A binder at this site on a gammaproteobacterial hydrolase has to cover aliphatic and aromatic side chains that lie among acidic, basic and polar groups. Burying the greasy parts is favorable, but any polar group that loses its water needs a new partner. All structures and outcomes here are predictions, with no binding measurements behind them.

Target sequence: MSNIYLFDWGDTLMVDFLEQQGKMCDWPRVEAVDGARDVLKQLSQHNLIYVATNAADSAEADIRLAFERVGLSPYIAGYFCKANLGIGKGTPAFFHKILDILDVEPQAVIMVGDSYDNDIEPALHAGINAIWFNPKQIRLDAHINVKQISHLSQLYS

Starting minibinder, 87 residues: LVEEHSNFIRFLKRKAVRLEAQHAETKMKRDANKKGSAEYEALSAKYSKLSLSLSTVRAAIAFTRLRLAEAKEVVRAPGGEVDDDNV

The two are predicted to dock like this:
């Protein structure tokens, strides 16, 4: 095993339908983001994969159920959320706690997420590698230099 | 490789043994203090962290066993992508 991947949940691995309410595991329909199954299958051959989410109302079992509904759970080693960490995303503290729990060096960890403010900036400030999943090609300030991808398949090519 | 997954499982199992010892020691030290004391609360927090770390390592073992089983099927049946054992 070479690295640990942390993936955000909504609009990174599973589609976050804005019209839906309540826990994603209870939605009438759930859907994986394009390329999510292939990237998780490919990366899981040599890497541990965890979900790292800011979901406040979903506990680990709820998150696992949502991923089971789209067939992605066999590739995911675990789920970090506010319910089991006691803290949400938005500051480096979330990632420092994950590093402490996993007992790993920051250099071995790669955060992949769609929110620069919640996923990428805090991960970088925690010393973790980060890749911004930016399929809509949202622009940042010219002073910000971050690795970004527009499709998940770019993670293993 | 089958060997890489086997070695990683062995590493994770050693880590689990260390965490199990720390987990039990922390519980014992916590329980030796009066509930609600500052020392009890600090050891309670440490105990909760060790519980999550231990469950995380155990889940990684289970995950890696799945990858190991898949790797063994490829070696046993070269050219086959799907387990074709009769059910």

Each mutant is built on and compared with the incumbent, the best design so far. Edits are always to the binder.

## Mutant 1: Phe63→Asn

Phe63, on helix 2, nestles among target Ser44, Leu48, Tyr75, Ile76 and Ala77. Introducing Asn is predicted to impair binding severely. No reliable pose emerges, probably because a small amide cannot replace the ring's broad nonpolar surface.

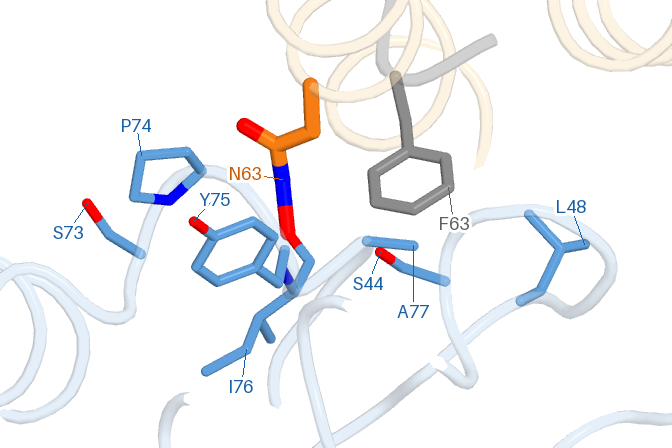
Phe63→Asn, with the old side chain gray, the new one orange, and target residues including Leu48, Tyr75 and Ile76 blue. The close-ups each come from a single predicted structure, whose polar contacts are dashed; a bond that most other predictions lack is treated as absent in the text.

## Mutant 2: His5→Leu

His5, on helix 1, only grazes target Gln45. Relative to the incumbent, Leu makes the predicted interaction much weaker. The binder's placement becomes uncertain, which so slight a contact does not explain.

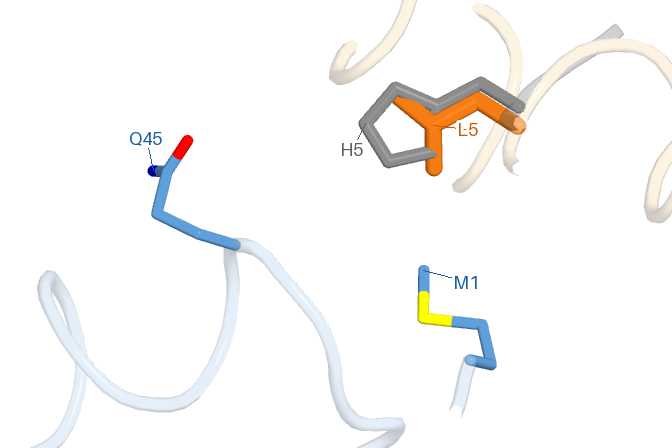
His5→Leu overlaid on the incumbent's pose, near target Met1 and Gln45.

## Mutant 3: Lys15→Ile/Phe63→Met

Lys15, on helix 1, salt-bridges target Asp103 and hydrogen-bonds to the target's Leu102 backbone, while Phe63 covers the patch around target Leu48. With both replaced, the modeled complex is destabilized. It has no dependable pose, and either the lost charge or the lost ring could be responsible.

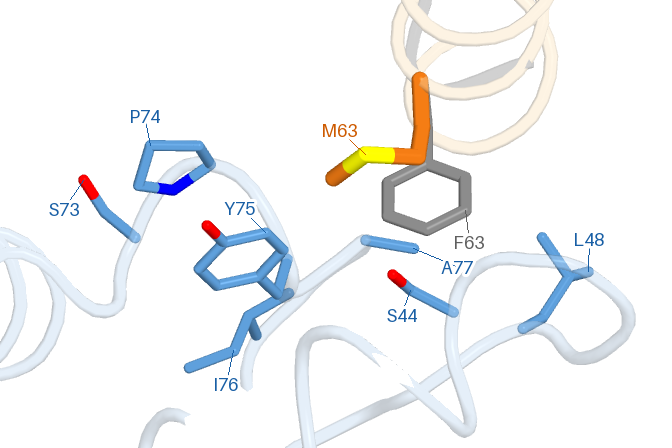
Phe63→Met overlaid on the incumbent's pose, among target Ser44, Leu48 and Tyr75.

## Mutant 4: Asn33→Ala/Ser53→Lys

Asn33 sits in a loop without steady target contact, and Ser53, on helix 2, hydrogen-bonds to the backbone of target Ile101. Together the edits are predicted to improve binding greatly, and both carry forward.

Lys53 lies against target Asp100 and Ile101, engaging Asp100 through a salt bridge and a backbone hydrogen bond. Binder Thr56 now also touches Ile101, and binder Glu4 hydrogen-bonds to target His46. Ala33 makes no lasting contact, so lysine's reach and charge are the likelier cause, although neither edit is tested alone.

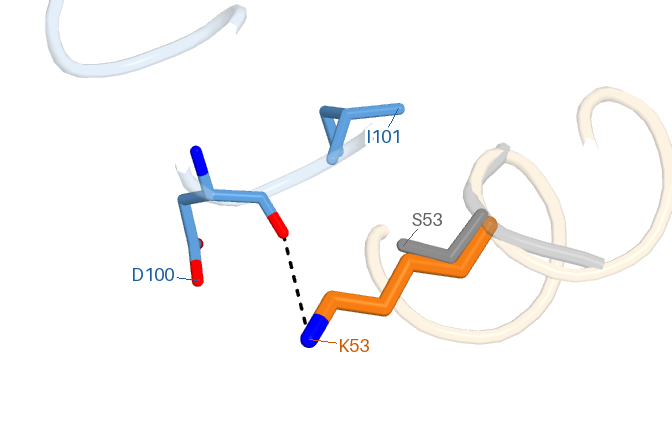
Ser53→Lys beside target Asp100 and Ile101.

## Mutant 5: Ala60→Glu

Ala60, on helix 2, rests on target Leu48. Glu leaves the predicted interaction about as strong as the incumbent's, so Ala stays. Glu keeps that contact and adds packing and a hydrogen bond with target Tyr50, but binder Thr56 loses target Ile101. The gains and losses may cancel.

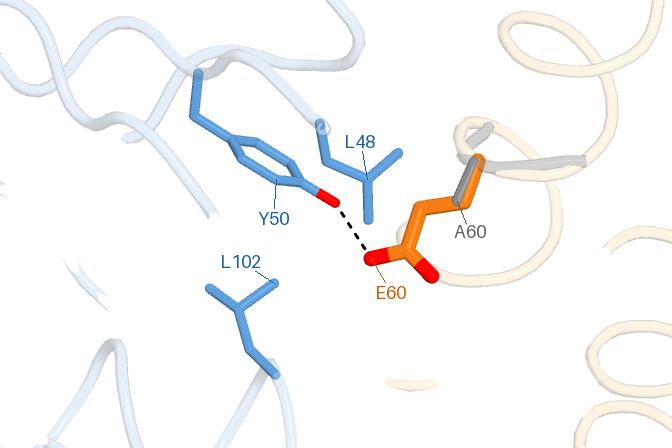
Ala60→Glu with target Leu48, Tyr50 and Leu102.

## Mutant 6: Lys53→His/Phe63→Arg

Lys53 pairs with target Asp100, and Phe63 sits against target Leu48, Tyr75 and their neighbors. When both edits are modeled, the complex is badly destabilized. No clear pose remains. Shorter, mostly neutral His would probably lose the salt bridge, and Arg would bring charge to a greasy patch, but their shares cannot be separated.

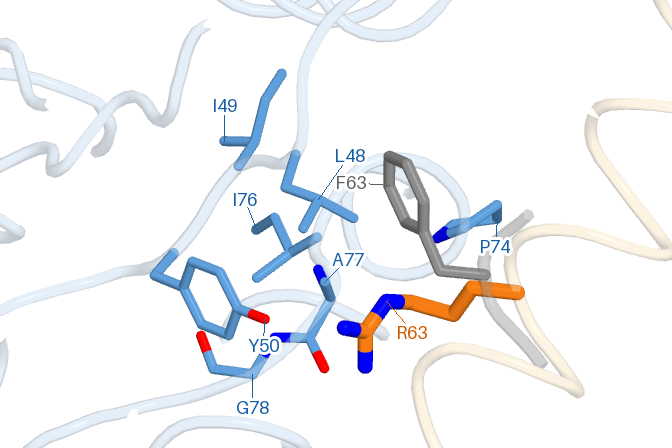
Phe63→Arg overlaid on the incumbent's pose, near target Leu48, Tyr50 and Ile76.

## Mutant 7: Arg67→Thr

Arg67, on helix 2, leans on target Ser44 and hydrogen-bonds to the backbone of target Pro74. In this binder, Thr is predicted to impair binding sharply. The docking becomes unreliable, plausibly because Thr is too short to reach that backbone.

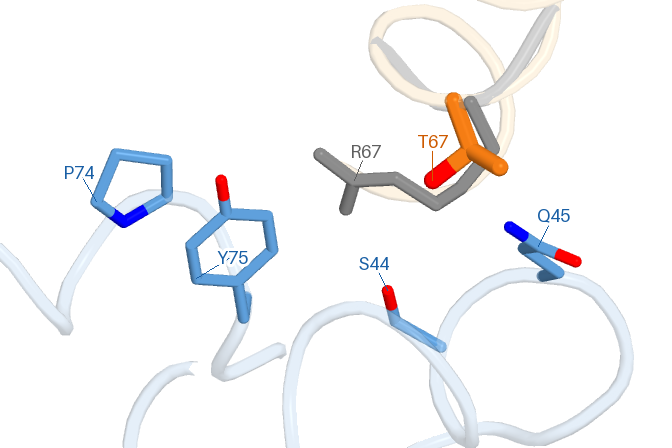
Arg67→Thr overlaid on the incumbent's pose, near target Ser44 and Pro74.

## Mutant 8: Ala60→Arg

The methyl group of Ala60 meets target Leu48. Compared with the incumbent, Arg makes the computed interaction far weaker.

Arg still touches Leu48, but the binder shifts. Helix 2 picks up target Asn47 and Asn84, while helix 1 loses contacts with target His46, Leu48 and Leu102. Since Glu is tolerated, arginine's extra length or positive charge is the likely trouble.

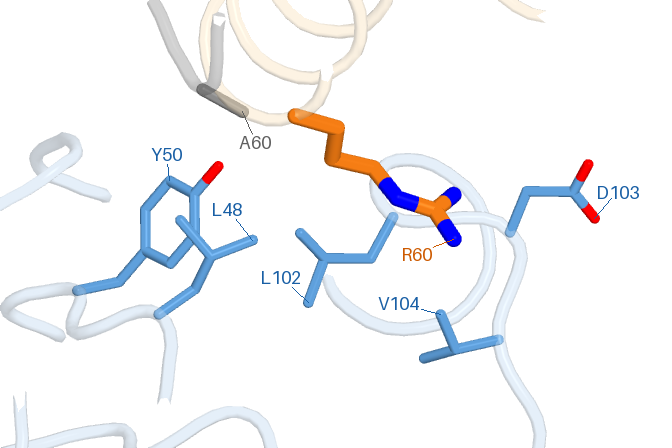
Ala60→Arg with target Leu48, Tyr50, Leu102 and Asp103.

## Mutant 9: Lys49→Leu

Lys49, on helix 2, forms a salt bridge with target Asp100. With Leu, the modeled complex is essentially unaffected, and the incumbent stands. Leu only brushes target Asp100 and Ile101. The bridge seems dispensable, perhaps because binder Lys53 already pairs with the same carboxylate.

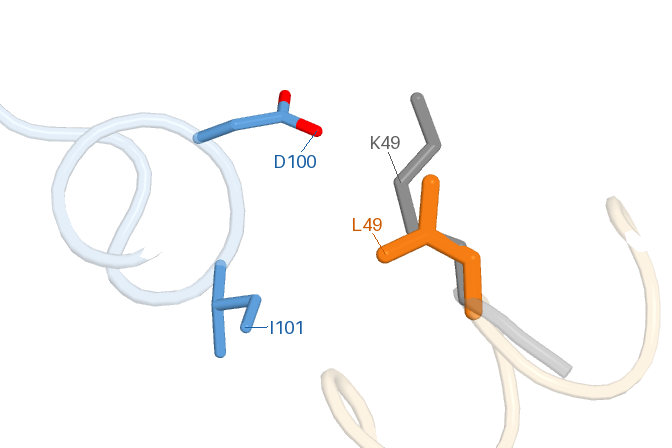
Lys49→Leu beside target Asp100 and Ile101.

## Mutant 10: Leu52→Ser

Leu52, on helix 2, presses against target Ile101. Putting Ser here is expected to damage binding heavily. The binder finds no convincing position, suggesting that a small hydroxyl cannot stand in for this hydrophobic contact.

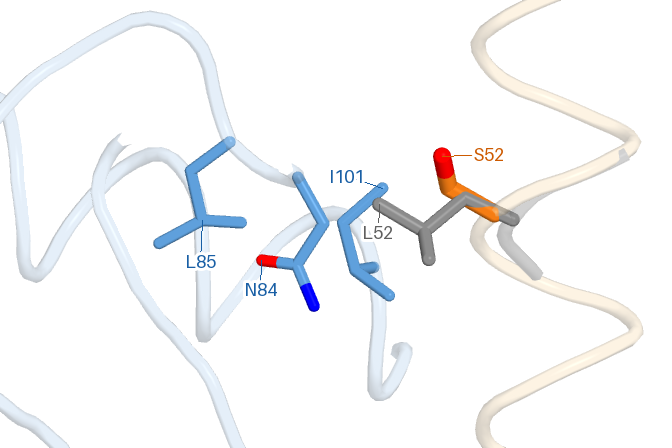
Leu52→Ser overlaid on the incumbent's pose, near target Asn84, Leu85 and Ile101.

## Mutant 11: Arg67→Tyr

Arg67 spans target Ser44 and the Pro74 backbone. Relative to the incumbent, Tyr makes the predicted interaction much weaker. The pose is unresolved. Bulk alone seems insufficient, and a rigid ring may aim its hydroxyl poorly.

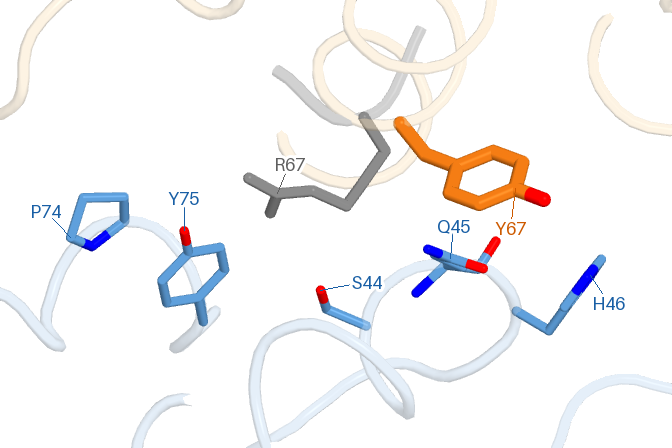
Arg67→Tyr overlaid on the incumbent's pose, near target Ser44, Pro74 and Tyr75.

## Mutant 12: Glu4→Met

Glu4, on helix 1, hydrogen-bonds to target His46. When Met is modeled, the complex is about as stable as before, and Glu is retained. Met packs against His46 instead, so the hydrogen bond appears replaceable.

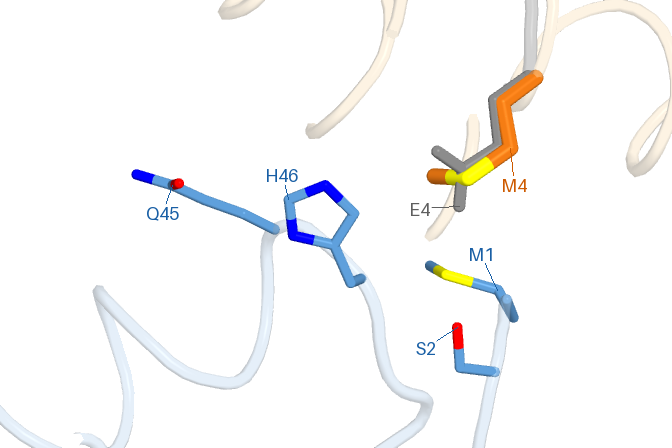
Glu4→Met with target Met1, Gln45 and His46.

## Mutant 13: Arg67→Ile

Arg67 offers packing to target Ser44 and a hydrogen bond to target Pro74. Introducing Ile is predicted to impair binding severely. No trustworthy pose results. As with Thr and Tyr, what is probably missing is a long, flexible, charged donor.

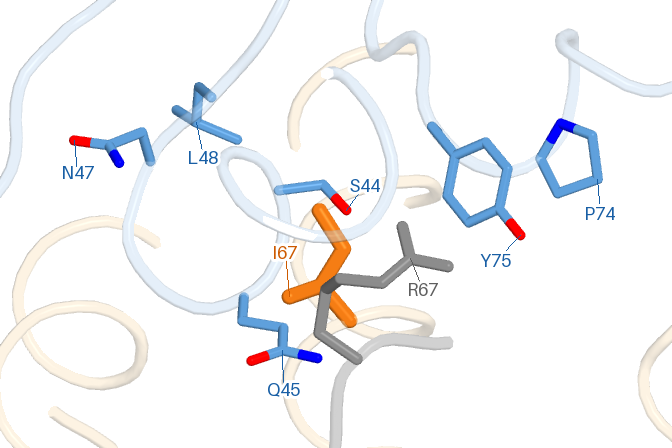
Arg67→Ile overlaid on the incumbent's pose, near target Ser44, Leu48 and Pro74.

## Mutant 14: Lys49→Asn

Lys49 shares target Asp100 with binder Lys53. Asn makes the predicted interaction stronger than the incumbent's, and it carries forward.

The amide hydrogen-bonds to both Lys97 and Asp100 of the target. Removing the charge with Leu brings no gain, so the benefit likely comes from a group that can both donate and accept hydrogen bonds.

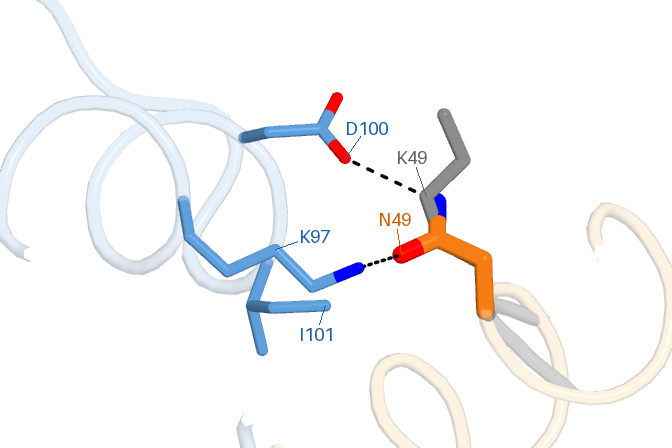
Lys49→Asn with target Lys97, Asp100 and Ile101.

## Mutant 15: Leu52→Pro

Leu52 contacts target Ile101, one turn from binder Asn49. With Pro, the modeled complex is strongly destabilized. Pro still touches Ile101, but Asn49 loses its hydrogen bonds to target Lys97 and Asp100. Proline probably distorts the helix and, like Ser, offers less nonpolar surface than Leu.

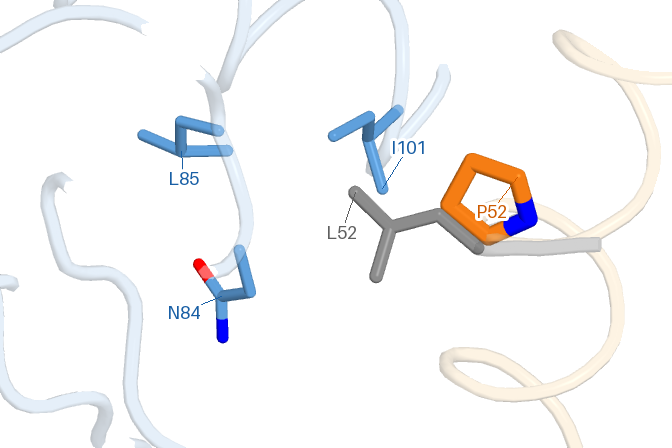
Leu52→Pro with target Asn84, Leu85 and Ile101.

## Mutant 16: Pro78→Asn

Pro78, at the far end of helix 2, has no persistent target contact. Introducing Asn is predicted to improve binding, and the edit is kept. Asn has no steady partner either, and binder Glu4 loses its bond to target His46. The contacts do not explain the gain, though a more relaxed helix end is possible.

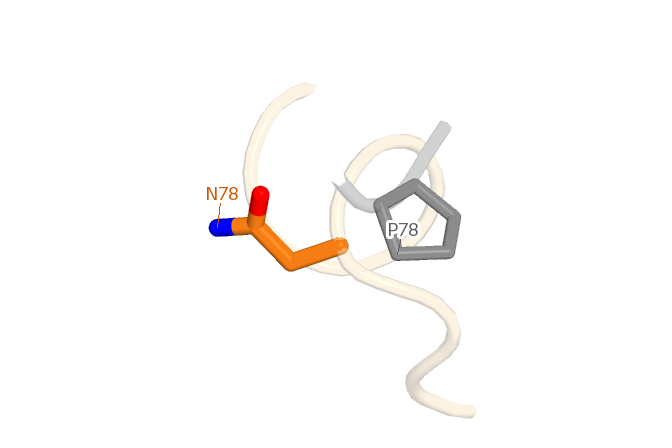
Pro78→Asn, with no target residue close enough to draw.

## What this target wants

The best design carries Asn33→Ala/Lys49→Asn/Ser53→Lys/Pro78→Asn and is predicted to bind far better than the start, with a confidently modeled interface.

Final sequence: LVEEHSNFIRFLKRKAVRLEAQHAETKMKRDAAKKGSAEYEALSAKYSNLSLKLSTVRAAIAFTRLRLAEAKEVVRANGGEVDDDNV

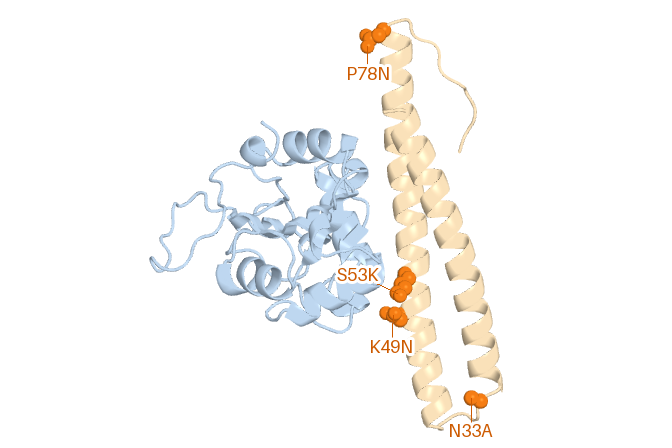
The final complex, with the target pale blue, the binder pale orange, and side chains that differ from the start as orange spheres.

The predictions favor a largely nonpolar stripe along binder helix 2. It places an aromatic ring at 63 among target Leu48, Tyr75 and Ile76, Leu52 on target Ile101, Thr56 on target Tyr50 and Ile101, and Ala60 on target Leu48.

They also favor specific polar groups around that stripe. Binder Arg67 reaches the target's Pro74 backbone, Asn49 links target Lys97 and Asp100, and Lys53 probably helps by pairing with Asp100. From helix 1, Phe8 covers target Met1 and Leu48, His5 meets target Met1 and the Gln45 backbone, and Lys15 pairs with target Asp103.

The models tolerate Met at binder position 4 and Glu at 60. They argue against Asn at 63, Ser or Pro at 52, Arg at 60, Leu at 5, and Thr, Tyr or Ile at 67.